Minibinder design against the S26 family signal peptidase of Maridesulfovibrio frigidus

The target was the S26 family signal peptidase from Maridesulfovibrio frigidus.

Target sequence: MPHGIYQIIPGKPTKGDLVTFSLREDNPYFKISLDRKYLGHYDTRPLLKNSAGTTGDKVEVTLEGININGFLLSSSVLKNHDNHGRNLPSLLTSNLIPQGKALVLSTHTESSFDSRYFGLIDAKEMQKGILVLTFNLEDRTMPENDEYLAQEARKIYITQPKIPARQL

Starting binder sequence: MRVVELPFRYGGTDFILAMSDPELSSPQSLIRELRREKRRHPPEYDEIFDALLEALEDAAEAGEDTGEPDLRQSDDLEQ

Co-folded model of the target and the binder:
Amino acid sequence: MPHGIYQIIPGKPTKGDLVTFSLREDNPYFKISLDRKYLGHYDTRPLLKNSAGTTGDKVEVTLEGININGFLLSSSVLKNHDNHGRNLPSLLTSNLIPQGKALVLSTHTESSFDSRYFGLIDAKEMQKGILVLTFNLEDRTMPENDEYLAQEARKIYITQPKIPARQL
Amino acid sequence: MRVVELPFRYGGTDFILAMSDPELSSPQSLIRELRREKRRHPPEYDEIFDALLEALEDAAEAGEDTGEPDLRQSDDLEQ
């Protein structure tokens, strides 16, 4: 997932989109995640995940991880316990994804709290995220003089969409 | 690897900072990197960066008050 600032916009997410959502209070993991502090300090903070599966996709939960339509998702192995030895039962089952449901998963870490544990979410609860500013954390050796940085910023501005005022 | 997903508001619109970096070990290291990124972008983006930095400072303050060790907005199960 590219590093940067994402804008939350209306619209139906599609497979592969980055999405934000909050767990419903009737999900068994809603209280568990708060009690165990899986969502960090803020109890109502939304999650940000890839929409890895949508209506009609075939989900297979295996020892190697989660397959979508026969393709293994990166970093999708299920842990039986969290880092404090507490149980992590999966609510995800091997099946076709029902109408209006989505599988959300981070492919960047095996420690992600996502659909591998709390199961499918309602697609209507998701909002699409659009990358509007890109960060380059690997370029820590860049000169820090103001003119160089201003020149590089102008290059990025020309090649990237502006954040429109109405989106700010 | 530290994963940061920090929501913030600017101009009545919702945004999320998304980063992952093994060197993000503290709120101060994240603030430093965000200030560096602000300098990399045109001045037209100063206000959104300032809103993000304010949200981060608010999160750091709350974490210190509750004893939270860092600003990871992590869905990471390693906490």

The structures and binding effects described here may be plausible, but all were computed and none was measured.

The first variant, P42→V in a binder loop, was expected to leave binding about the same. The proline had rested against target Y157, whereas valine only grazed target R154, and binder A59 lost its backbone hydrogen bond to target Y42. Neither lost contact appeared essential, and the starting design remained the incumbent.

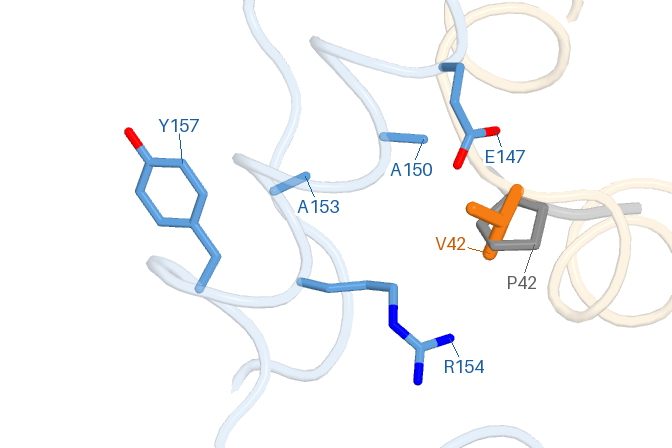
P42→V near target R154 and Y157, with the old side chain in gray, the new one in orange and target residues in blue. Dashes in these pictures mark polar contacts in a single prediction; a bond that most other predictions lack is treated as absent in the text.

F8→M in the binder's first strand, together with T66→E in a loop, was expected to hurt and was not kept. F8 had packed against target I5, and T66 against target H41. The variant could not be placed on the target with confidence. Trading a flat aromatic ring for a flexible chain may have loosened the hydrophobic fit, but the new charge could also have been responsible.

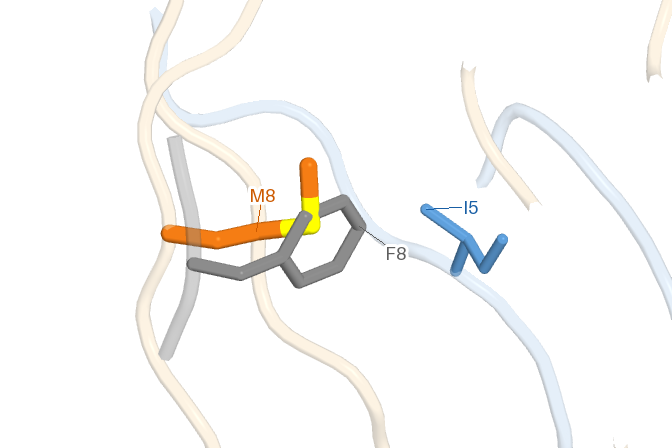
F8→M beside target I5, with the variant laid onto the earlier design's pose.

Combining R40→F at the end of the binder's first helix with H41→F just after it made no real predicted difference. R40 had only skimmed the target, while F40 lay against target R140. Binder H41 had packed against target L133 and hydrogen-bonded to the backbone of target T134; phenylalanine gave up that bond but touched both L133 and F135. The pose shifted, and binder E23 lost its salt bridge to target R140. Added packing may have offset lost polar contacts, and the incumbent stayed.

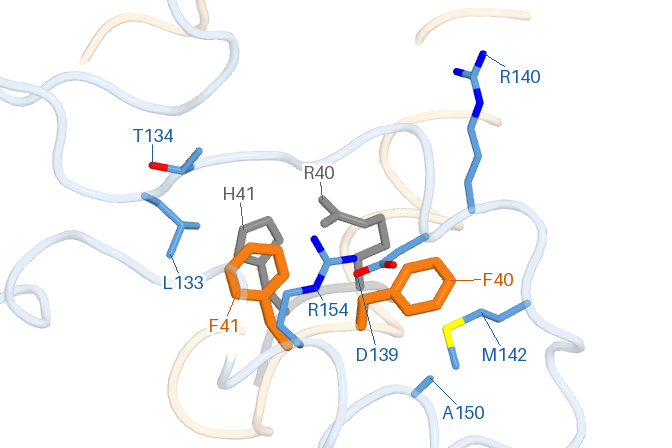
R40→F and H41→F near target L133, T134 and R140.

E78→D, in the binder's tail, was expected to be neutral and was set aside. Glutamate had packed against target N83 and bonded to it through its own backbone. The shorter aspartate kept the charge and a hydrogen bond to N83, so the lost packing seemed to matter little.

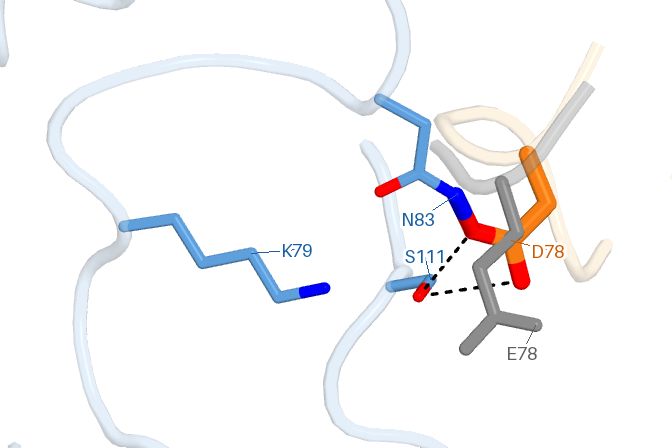
E78→D with target K79, N83 and S111.

Predicted binding again held level with Y10→H in the first strand plus E78→A. Binder Y10 had packed against target L168, which histidine scarcely reached, and A78 lay against target Y38 instead of N83. Neither the tyrosine nor the acid looked necessary, but the pair did not displace the incumbent.

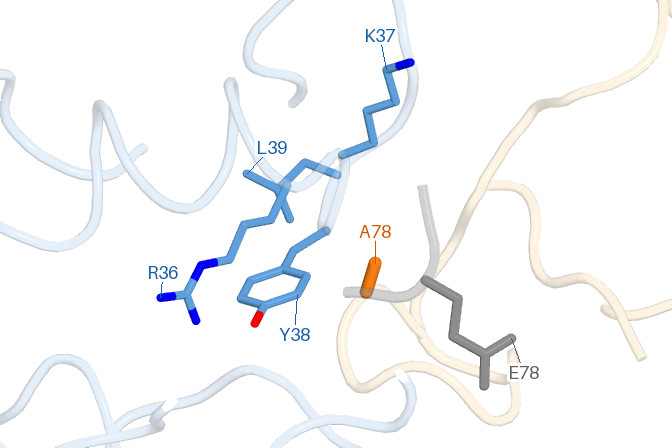
E78→A near target K37, Y38 and L39, with the old binder laid onto the new pose.

L17→E in the second strand, paired with E68→L in a loop, was expected to hurt badly and was discarded. Binder L17 had packed against target F135, while E68 had no stable partner. No reliable pose emerged. Putting a carboxylate against a hydrophobic surface was the likelier cause, though the mutations were not tested separately.

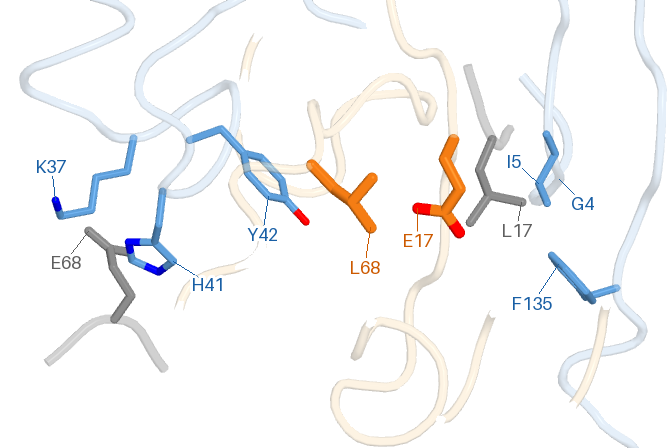
L17→E and E68→L, with target I5, H41, Y42 and F135 among the residues drawn.

The variant carrying S20→Q in the second strand and I48→W in the second helix was expected to hurt and was also dropped. Binder S20 had made a backbone hydrogen bond to target H3, and I48 had fitted against target I5 and I163. The binding mode became uncertain. Both replacements were bulkier, so crowding at either site was a possible explanation.

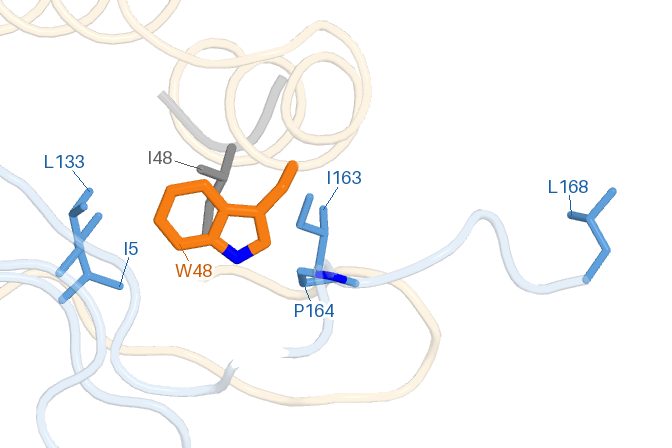
I48→W among target I5, L133 and I163.

For E33→A, in the first helix, the expectation was neither help nor harm. Alanine gave up the salt bridge to target R140, the pose shifted, and binder E37 gained packing against target L137. The bridge may have been dispensable because binder D21 and E23 could pair with the same arginine. The incumbent was retained.

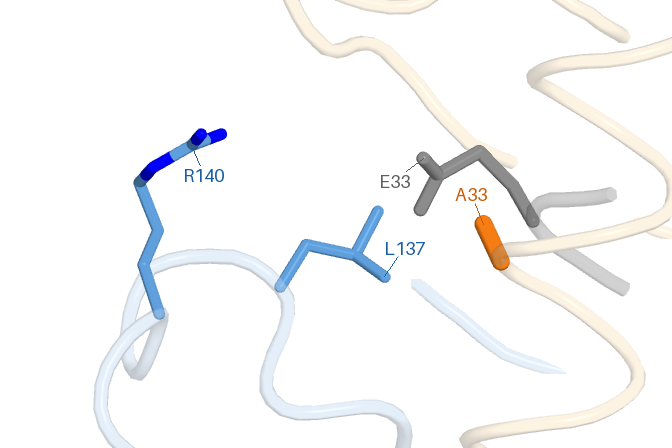
E33→A near target L137 and R140.

E78→M was expected to change little and was not adopted. Methionine preserved the backbone bond and packing with target N83 and also reached target K79 and S111. With aspartate, alanine and methionine all tolerated, this side chain apparently contributed little.

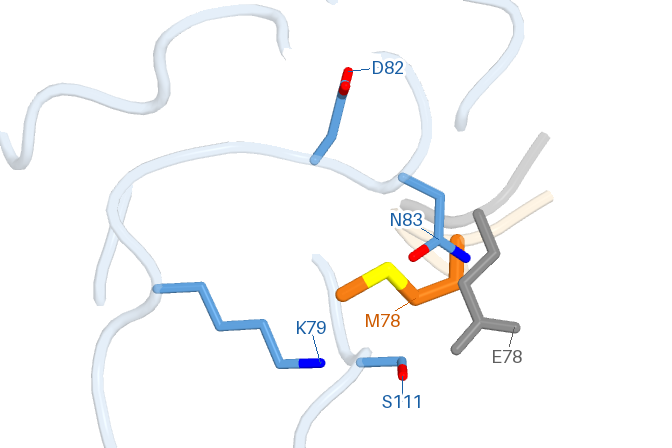
E78→M with target K79, D82, N83 and S111.

L30→E, in the first helix, was expected to help greatly and became the incumbent. Leucine had made no steady contact with the target, whereas glutamate packed against target Y42 and hydrogen-bonded to it, a natural pairing of carboxylate and tyrosine hydroxyl. The pose moved, bringing binder R2 against target H41 and binder V4 against target Y42, while binder E5 lost its packing on target L48. The gain belonged to this mutation, though it may have come from the repositioning as much as from the new bond.

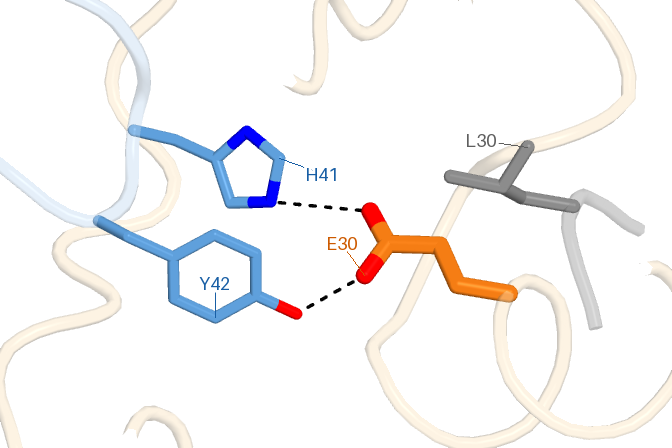
L30→E beside target H41 and Y42.

On that background, E5→N in the first strand with S20→A was expected to help, and both were carried into the new incumbent. Binder E5 had bonded through its backbone to target T44; asparagine, whose amide can donate a hydrogen bond, instead engaged the backbone of target P46. A20 kept the backbone bond to target H3, which needed no serine hydroxyl. Binder V4 and L56 lost their packing against target Y42. The asparagine bond offered a plausible reason for the gain, but neither mutation could be credited alone.

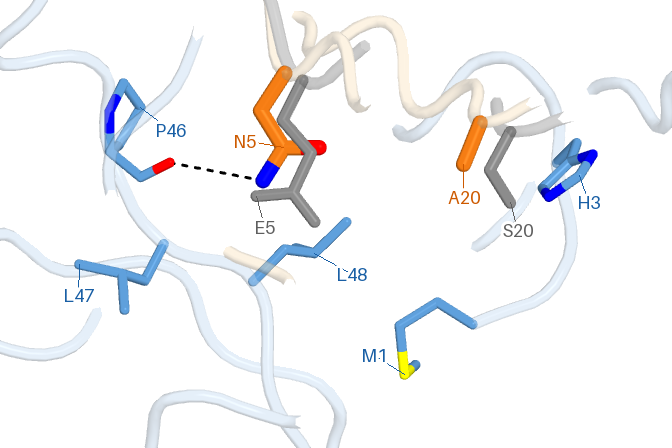
E5→N and S20→A with target H3, P46 and L48.

F8→N with D14→L, in the first and second strands, was expected to hurt severely, so the incumbent stood. Binder L14 kept the aspartate's backbone pairing and packing with target I8, but N8 lost the phenylalanine's hold on target I5. The pose shifted, and binder N5 and P7 both left target P46. Both variants that replaced F8 fared worse, suggesting that the ring mattered, although each carried a second mutation.

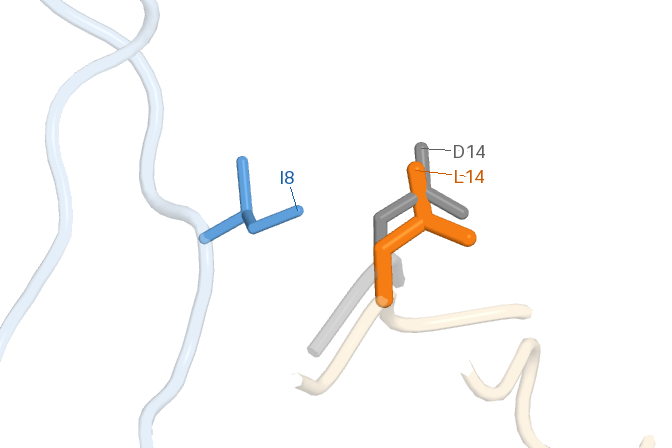
D14→L beside target I8.

The loop mutations P69→N and D76→T were expected to have little net effect and were not kept. Binder P69 had only brushed target H41, and asparagine found no lasting partner. D76 had formed a salt bridge with target R86 and hydrogen bonds with target N83 and H84, while sitting close to the like charge of target D82. Threonine merely grazed target Y38, and binder L77 lost much of its packing as the pose shifted. Relief of charge repulsion may have compensated, or the tail may have counted for little.

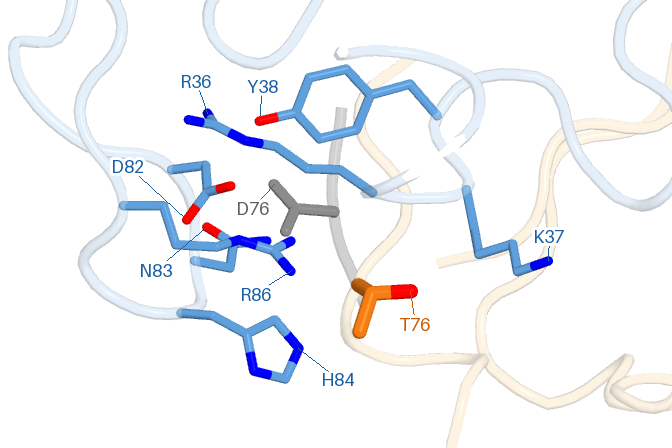
D76→T near target Y38, D82, N83, H84 and R86.

At the binder's C-terminus, Q79→A left expected binding essentially unchanged, and the incumbent remained. Alanine kept the packing against target L39 and the backbone bond to target K49. Glutamine's bond to the backbone of target P46 gave way to backbone pairing with target L48, so the main chain seemed able to do most of the work.

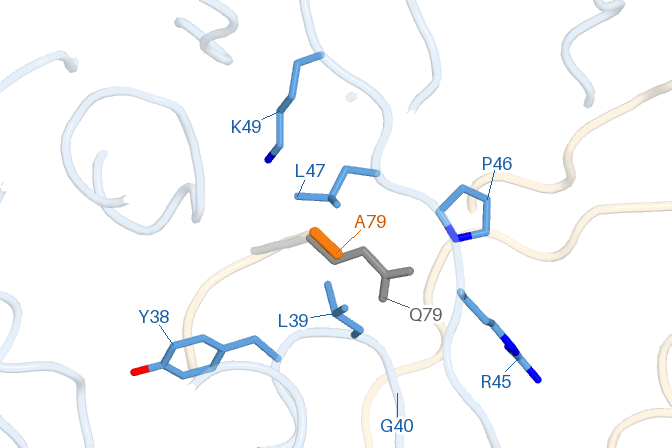
Q79→A with target L39, P46 and K49.

A20→I with E33→S was expected to hurt and was rejected. Binder I20 kept the backbone bond to target H3 and added packing against it, while S33 replaced the salt bridge and packing at target R140 with a hydrogen bond. The pose shifted. The earlier tolerance of E33→A cast suspicion on the branched isoleucine, but that result came from a different background, and the contacts did not settle the matter.

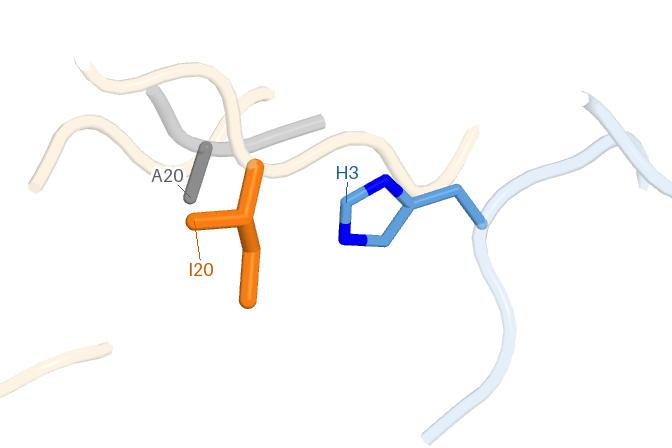
A20→I beside target H3.

I48→T in the second helix, with D70→N in a loop, was expected to do substantial harm and was discarded. The local changes were small: binder I48 had lightly touched target I5 and L133, threonine still grazed I5, and position 70 lost a faint contact with target K37. Yet the pose shifted, separating binder M19 from target F135, A20 from target H3 and D21 from target R140. A polar residue at 48 may have disturbed the packing that supported the second strand, though D70→N could not be excluded.

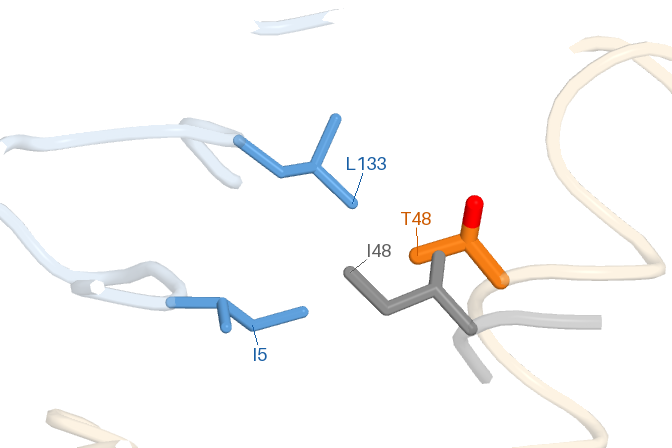
I48→T near target I5 and L133, with the old binder laid onto the new pose.

The best design carried L30→E, E5→N and S20→A. It was predicted to bind far better than the start, with a confidently modelled interface.

Final binder sequence: MRVVNLPFRYGGTDFILAMADPELSSPQSEIRELRREKRRHPPEYDEIFDALLEALEDAAEAGEDTGEPDLRQSDDLEQ

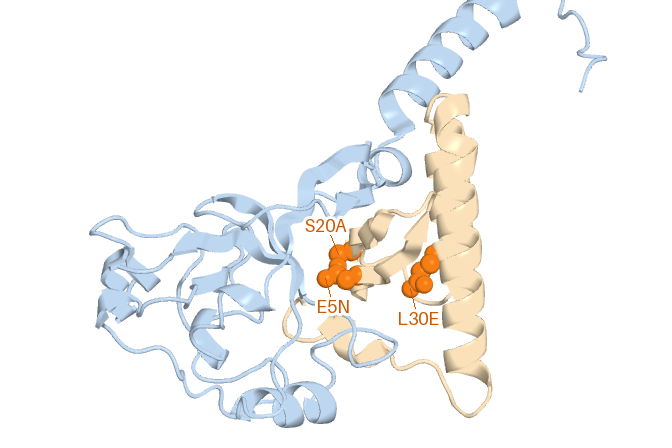
The final complex, with the target in pale blue, the binder in pale orange and the side chains that differ from the start as orange spheres.

The predictions favored a binder whose second strand paired, through the backbones of residues 14, 16 and 18, with target I8, Y6 and G4. Hydrophobic side chains surrounded that pairing: binder F8, F15 and L52 covered target I5, while L17, M19, L34, Y45 and F49 covered the patch formed by target L133, F135 and L137. Binder D21, E23 and E33 supplied acids for target R140, though individual bridges could be spared.

Glutamate at binder position 30 gave the clearest predicted gain, although its contact with target Y42 was not among those of the final model. Asparagine at 5, bonding to the backbone of target P46, was favored together with alanine at 20. Binder positions 42, 78 and 79 tolerated change and offered no gain. The changes to avoid, all inferred from paired mutations, were replacing F8, putting a charge at 17, enlarging residue 20, and making residue 48 bulky or polar.